The surface that this nanobody covered on cell division protein ZapA, from Bacteroidota, consisted of helical stretches and the loop between them. It mixed tyrosine, methionine and aliphatic side chains with acidic and polar ones.

Target sequence: MSELSIKVNIGGRSYPLTIKRSEEEKIRKAASKINENLKELKNNYAVIDTQDLLAMTVLQYATDSVSTNNTVEFDQLSDEIISLRDELIG

Starting nanobody: QVQLQESGGGLVQAGGSLRLSCAASEHLLDLNLLGWFRQAPGKEREFVAAIIVVLDRTYYADSVKGRFTISRDNAKRTQYLQMSSLKPEDTAVYYCAAVRLSSSGGILSLTRYWGQGTQVTVSS

Predicted structure:
């Protein structure tokens, strides 16, 4: 048994989810972080539609994630090249 | 550090027009929200207008809809608030504002930037 049914609130709407039991904590933390960000934005920008605020936020996450992934992949490749070089020399 | 500097405030008669400018120290495309707030004596600071930069979508407080227009010029790193049909109730210090979002390791950080404010006084 590895499935779990939960409900999370995002932006005032409740979403029923079917998830892997092992991912429950991660998913609840993610929803909490999203809601904290929305609350922070709404404190001064309540007139702005929640969907537009979410779109803006998701685009920033996605843009930053692409940049981070490229850096991690470069560092991993660099490490593998150095390791291979050392094996050939030694 | 984003620095914001307002200009264009002053004294204007009711029914008149005024254009506020706000120069930014960084490219406007590096910011997520641009906006204007105002604070009248003895009152809390209130929202006036905003642009969601990536969507180029604008929002206005009900009290200014149809009279105020927010805009920007990316090349000049400047946002504007065109105010028309001004009323004595619009008298306030107007603040230029911006928001930057960034995420690192899945943690979102939100930074707010404010200008020093420019006085707008609408005489009856």
């Amino acid at each position: 048994m590895s499935e779990l049914s939960i409900k999370v609130n995002i932006g005032g709407r409740s979403y029923p989810l079917t998830i892997k039991r092992s991912e429950e904590e991660k998913i609840r933390k993610a929803a909490s972080k999203i809601n904290e960000n929305l609350k922070e934005l709404k404190n001064n920008y309540a007139v702005i539609d929640t969907q537009d605020l979410l779109a803006m936020t998701v685009l920033q996450y996605a843009t930053d994630s692409v940049s981070t992934n490229n850096t991690v992949e470069f560092d991993q490749l660099s490490d593998e090249i150095i390791s291979l070089r050392d094996e050939l020399i030694g | 550090q984003v620095q914001l500097q307002e200009s264009g405030g002053g004294l204007v008669q009711a029914g008149g027009s005024l254009r506020l400018s706000c120069a930014a120290s960084e490219h406007l495309l590096d910011l997520n929200l641009l906006g204007w707030f105002r604070q009248a004596p003895g009152k809390e600071r209130e929202f006036v207008a905003a642009i969601i930069v990536v969507l180029d979508r604008t929002y206005y407080a009900d009290s200014v809809k149809g009279r105020f227009t927010i805009s920007r010029d990316n090349a000049k790193r400047t946002q504007y608030l065109q105010m028309s049909s001004l009323k004595p109730e619009d008298t306030a210090v107007y603040y230029c504002a911006a928001v930057r979002l960034s995420s690192s390791g899945g943690i979102l950080s939100l930074t707010r930037y404010w200008g020093q404010g420019t006085q707008v006084t609408v005489s009856s």

All complexes were modelled, and every outcome is a prediction from those models, not a measurement. Residues are numbered sequentially along each chain, not by an antibody scheme. All swaps were in the binder, and the starting nanobody was the first lead.

## Design 1: position 110

Leu110→Pro in CDR3 was predicted to leave binding about the same, and was not kept. Proline retained leucine's contacts with target Glu40 and Leu41 and added Asn37, while binder Ser103 lost its hydrogen bonds to target Asp64. The gains and losses may have offset each other.

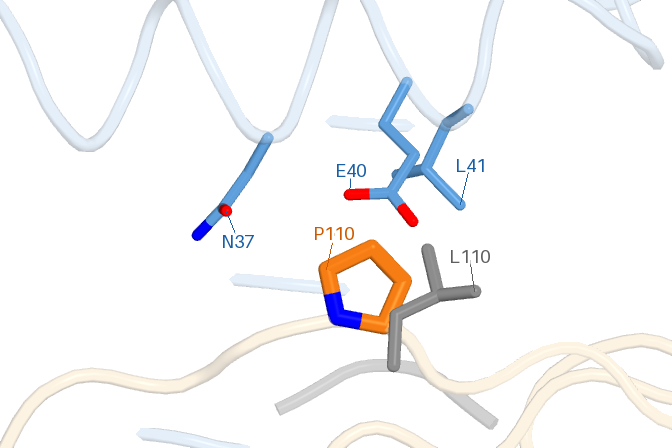
Leu110→Pro, with the old side chain in gray, the new one in orange, and target Asn37, Glu40 and Leu41 in blue. Here and below, any dashes link polar atoms that lie close in one sampled model; the text goes by what most predictions agree on, which may be fewer bonds.

## Design 2: positions 50, 55, 108 and 110

Ala50→Asn and Leu55→Asn in CDR2, with Leu108→Val and Leu110→Phe in CDR3, were predicted to weaken binding greatly. The original residues had rested against target Tyr45, Asp52, Tyr61 and Leu41, among others. The variant could not be placed reliably on ZapA, and no single swap could be blamed.

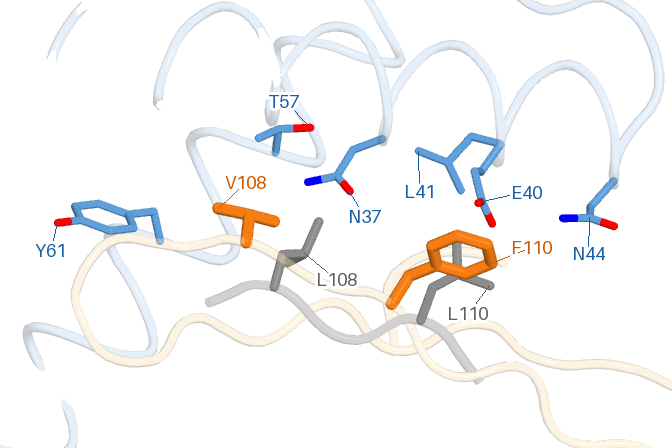
Leu108→Val and Leu110→Phe near target Asn37, Glu40, Leu41 and Tyr61.

## Design 3: position 33

Leu33→Val in CDR1 made little difference to predicted binding, so the current lead stood. Valine met target Tyr45 and Met56 just as leucine had, suggesting that this hydrophobic patch tolerated a somewhat smaller side chain.

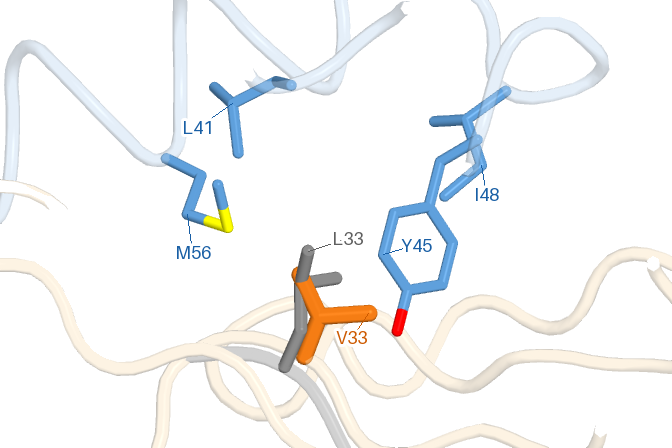
Leu33→Val among target Leu41, Tyr45, Ile48 and Met56.

## Design 4: position 55

Leu55→Phe in CDR2 was predicted to improve binding, and this design became the current lead. Leucine had lain against the charged target Asp52, whereas phenylalanine settled on target Ala55 and Met56. Those nonpolar neighbours probably made better partners for a hydrophobic side chain.

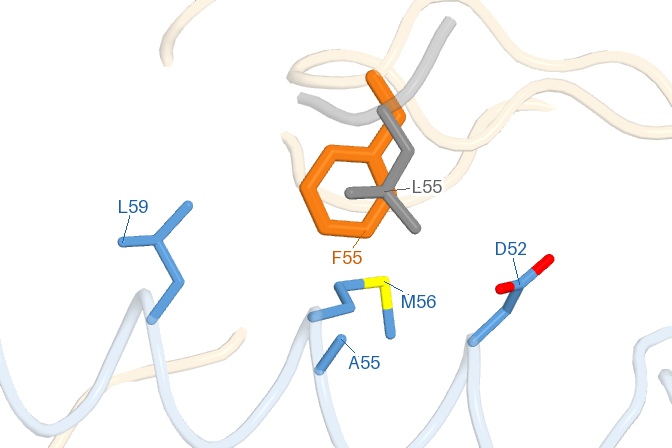
Leu55→Phe beside target Asp52, Ala55, Met56 and Leu59.

## Design 5: position 55

At the same CDR2 site, Phe55→Thr was predicted to impair binding severely. The ring's contacts with target Ala55 and Met56 disappeared, and threonine found no lasting partner, probably because it was too short and polar to cover that patch. New contacts elsewhere did not compensate, and phenylalanine stayed.

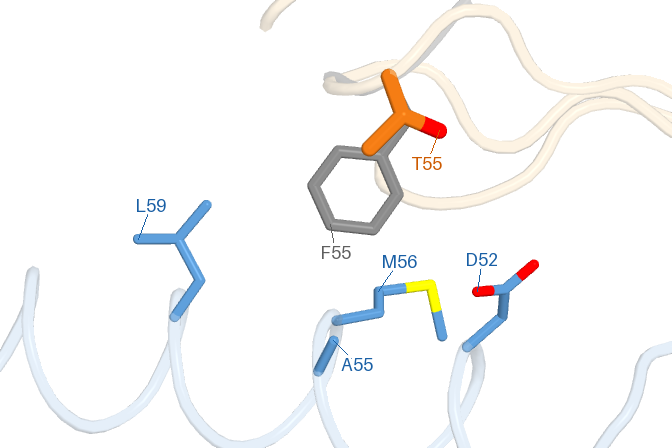
Phe55→Thr beside target Asp52, Ala55, Met56 and Leu59.

## Design 6: position 108

Leu108→Glu in CDR3 was predicted to strengthen binding and was carried forward. In the current lead, leucine had touched target Thr57 and Tyr61. Glutamate kept only Tyr61, and binder Ser103 lost a hydrogen bond to target Asp64, so the contacts did not explain the gain.

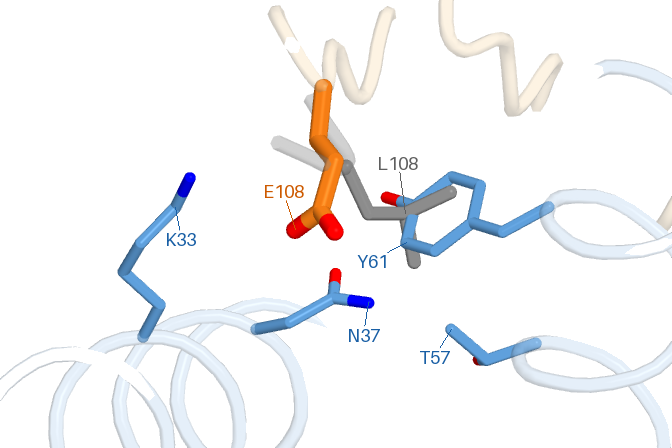
Leu108→Glu with target Lys33, Asn37, Thr57 and Tyr61.

## Design 7: positions 54, 55, 109 and 112

Combining Val54→Gly and Phe55→Ile in CDR2 with Ser109→Trp and Arg112→Leu in CDR3 was predicted to weaken binding sharply. The CDR2 positions lost their hold on target Leu59, Ala55 and Met56. Tryptophan, like serine, only grazed target Tyr61, and Leu112 lay against target Glu40 without arginine's salt bridge. Lost hydrophobic cover and lost charge pairing may both have contributed, and the set was dropped.

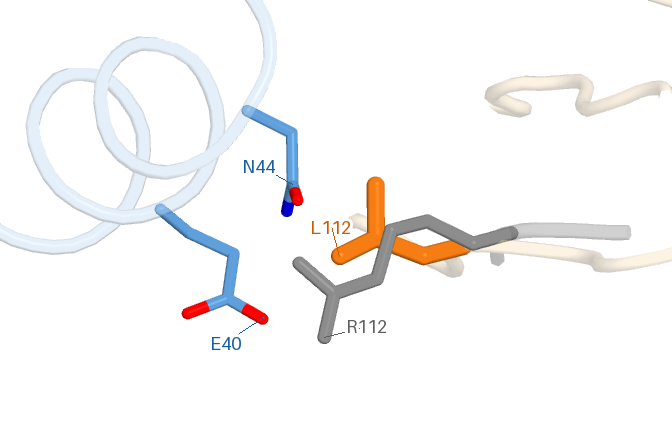
Arg112→Leu next to target Glu40 and Asn44.

## Design 8: positions 33, 57, 102 and 112

Leu33→Ile in CDR1, Arg57→Asn in CDR2, and Ser102→Arg and Arg112→Phe in CDR3 were together predicted to improve binding. All four entered the current lead.

Isoleucine preserved the contacts with target Tyr45 and Met56. Asn57 gave up a salt bridge to target Asp52, and Arg102 only skimmed the surface. Phe112 gave up the salt bridge to target Glu40 but still lay against that residue, and also reached Leu41 and Tyr45. This broader nonpolar contact may have outweighed the lost charge pairs, although no swap was tested alone.

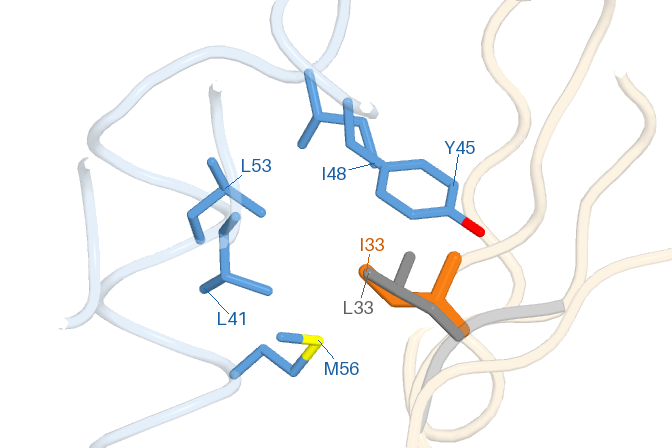
Leu33→Ile among target Leu41, Tyr45, Ile48, Leu53 and Met56.

## Design 9: position 103

Ser103→Thr in CDR3 was predicted to impair binding, and serine was retained. Threonine kept the contact with target Tyr61 and the backbone hydrogen bond to target Asp64, and added packing and further hydrogen bonding to that aspartate. The interface looked richer, leaving the decline unexplained.

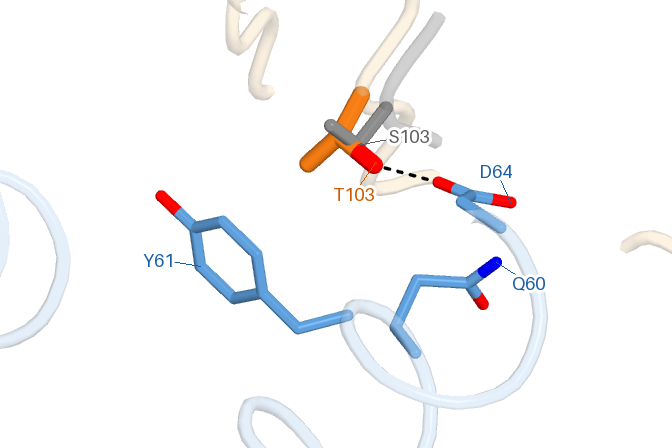
Ser103→Thr near target Gln60, Tyr61 and Asp64.

## Design 10: position 108

The CDR3 swap Glu108→Pro was predicted to weaken binding and was set aside. Both residues leaned on target Tyr61, so that contact offered no clear reason. Since glutamate had also outperformed leucine, its charge or polarity may have mattered, and proline may also have constrained the loop.

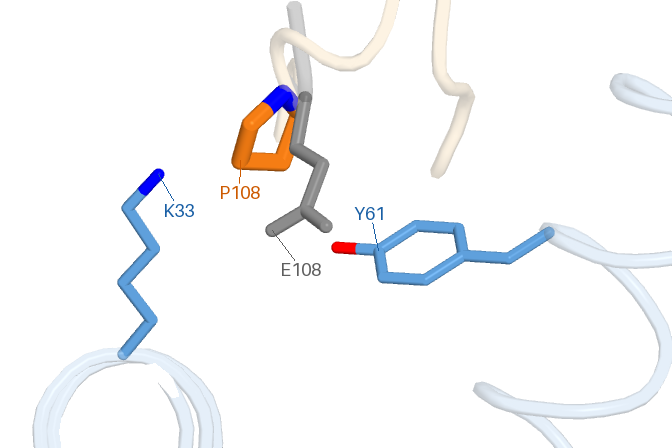
Glu108→Pro with target Lys33 and Tyr61.

## Design 11: positions 32, 108, 110 and 112

Asn32→Tyr in CDR1, joined by Glu108→Met, Leu110→Lys and Phe112→Arg in CDR3, was predicted to impair binding heavily. In the current lead, Asn32 hydrogen-bonded to target Gln60, while Leu110 and Phe112 covered target Leu41. The variant gave no trustworthy model of the complex. Added bulk at 32 or charge over the target's leucine could have been responsible, but their effects could not be separated.

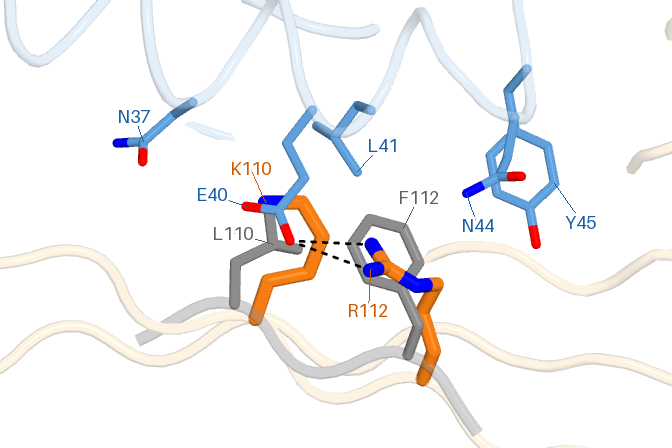
Leu110→Lys and Phe112→Arg near target Asn37, Glu40, Leu41, Asn44 and Tyr45.

## Design 12: position 101

With Leu101→Gln in CDR3, predicted binding was essentially unchanged, and leucine stayed. Glutamine lost contact with target Met56 but still met Thr57 and Tyr61, and it formed hydrogen bonds to target Asn37 and Thr57. This mixed patch seemed to accept polar bonding in exchange for some hydrophobic contact.

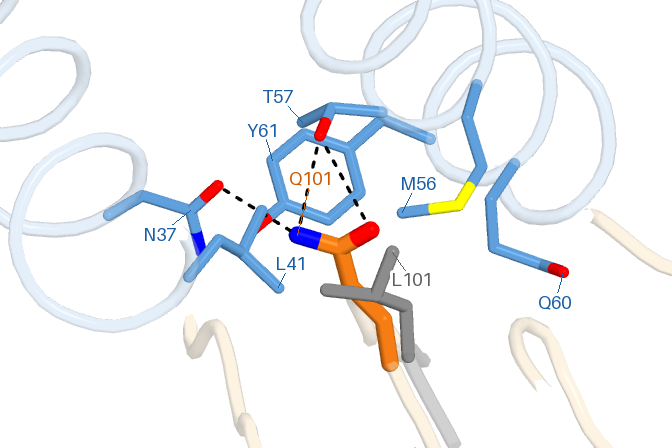
Leu101→Gln among target Asn37, Met56, Thr57, Gln60 and Tyr61.

## Design 13: position 33

On its own, Ile33→Lys in CDR1 was predicted to weaken binding drastically. Isoleucine had nestled against target Tyr45 and Met56, and with lysine no dependable bound arrangement emerged. Leucine, valine and isoleucine had all been accommodated here, so the likely cost was burying a charge in a hydrophobic patch.

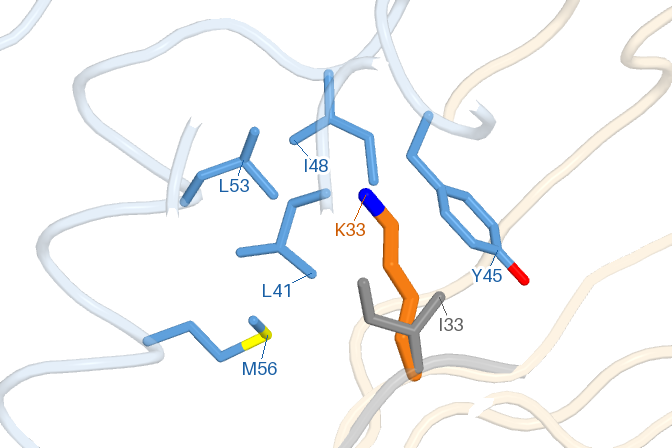
Ile33→Lys, with the variant overlaid on the earlier design's pose, near target Leu41, Tyr45, Ile48, Leu53 and Met56.

## Design 14: positions 55, 57, 106 and 108

Phe55→Lys and Asn57→Asp in CDR2, plus Gly106→Ser and Glu108→Pro in CDR3, were predicted to impair binding greatly. Lys55 left target Ala55 and Met56 and merely brushed Leu88, while Asp57 put a negative charge near target Asp52. Ser106 made no stable contact, and Pro108 remained on target Tyr61. Loss of the ring, charge repulsion and the proline, already unfavorable alone, may each have played a part.

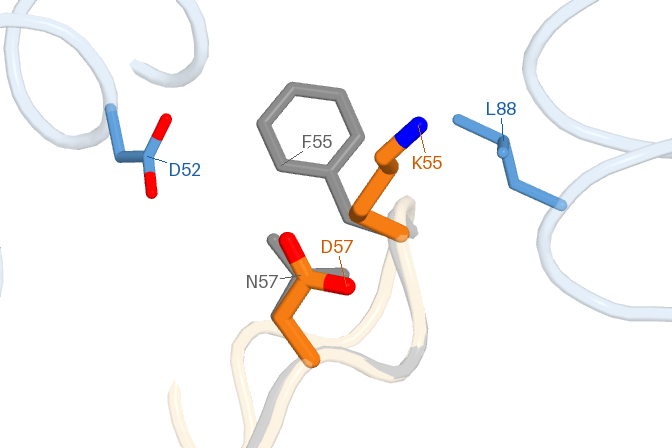
Phe55→Lys and Asn57→Asp, with the old binder overlaid on the new pose, alongside target Asp52 and Leu88.

## Design 15: positions 33, 55, 108 and 112

Across the three CDRs, Ile33→Leu, Phe55→Leu, Glu108→Pro and Phe112→Asp were predicted to weaken binding by a wide margin. Leu33 and Pro108 kept their predecessors' partners, but Leu55 returned from target Ala55 and Met56 to Asp52. Asp112 lost the contacts with target Glu40, Leu41 and Tyr45 and scarcely reached Asn44. Removing both aromatic rings was a plausible cause, though not an isolated one.

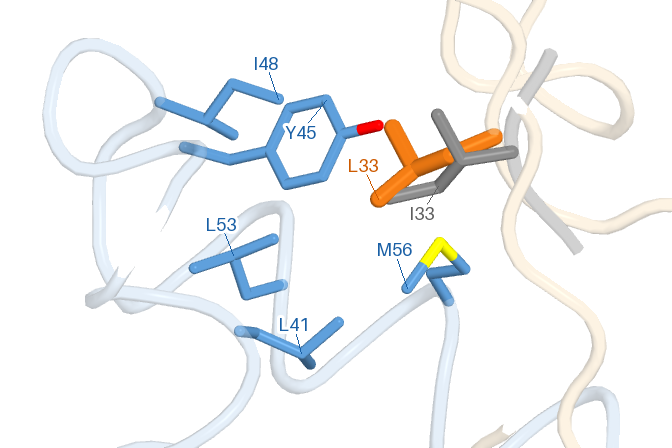
Ile33→Leu among target Leu41, Tyr45, Ile48, Leu53 and Met56.

## Design 16: position 109

Ser109→Pro in CDR3 was predicted to impair binding severely, leaving the current lead in place. Neither residue had much contact with ZapA, yet binder Glu108 came away from target Tyr61, as did Leu101, and framework Trp114 left target Asn44. Proline restricts the backbone and removes its amide hydrogen, so it probably acted by reshaping the loop.

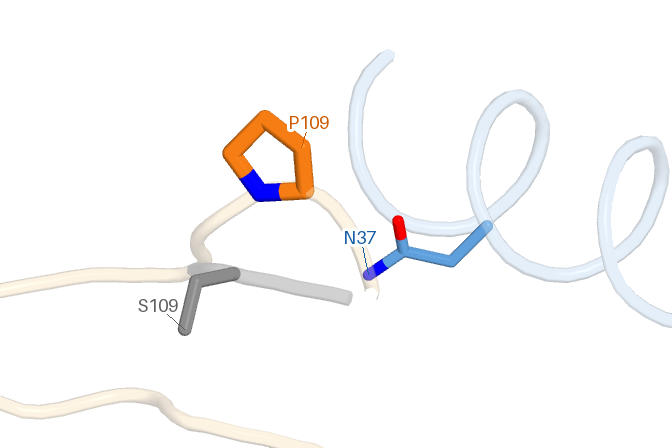
Ser109→Pro, with the old binder overlaid on the new pose, beside target Asn37.

## The resulting nanobody

Design 8 was the best overall and was predicted to bind far more strongly than the start. It carried Leu33→Ile, Leu55→Phe, Arg57→Asn, Ser102→Arg, Leu108→Glu and Arg112→Phe, and its interface was modelled with confidence.

Final sequence: QVQLQESGGGLVQAGGSLRLSCAASEHLLDLNILGWFRQAPGKEREFVAAIIVVFDNTYYADSVKGRFTISRDNAKRTQYLQMSSLKPEDTAVYYCAAVRLRSSGGIESLTFYWGQGTQVTVSS

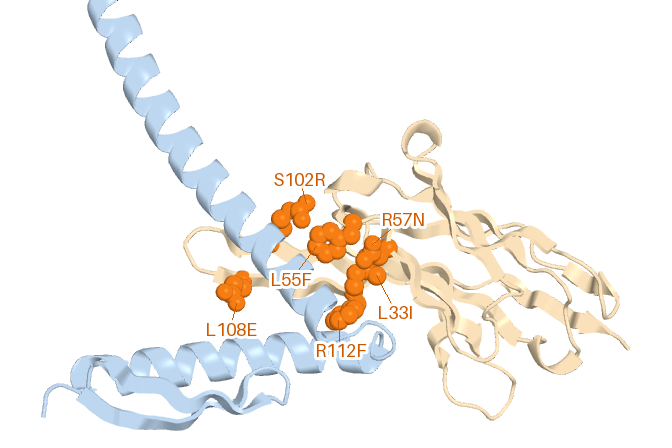
The whole final complex, with ZapA in pale blue, the nanobody in pale orange and the side chains that differ from the start as orange spheres.

## What ZapA wants from a binder

The predictions favored hydrophobic cover around target Tyr45 and Met56. Binder position 33 touched both and suited an aliphatic side chain. Binder Phe37, Phe47, Ala50 and Val99 also surrounded Tyr45, while Ile52 and Phe55 lay on Met56. Phenylalanine was the best residue tried at 55. Binder Leu110 and Phe112 extended the cover to target Leu41, though Phe112 was supported only as part of a group.

Hydrogen bonds ran from binder Asn32, Tyr59 and Ser103 to target Gln60, Asp52 and Asp64, respectively, and the best design did without the starting salt bridges. In CDR3, the models preferred glutamate at 108 and serine at 103 and 109, and accepted leucine or glutamine at 101.

They argued against lysine at binder position 33, a small polar residue at 55, and proline at 108 or 109, although proline was tolerated at 110. With less certainty, they also disfavored acidic residues at 57 and 112, which faced the target's own Asp52 and Glu40.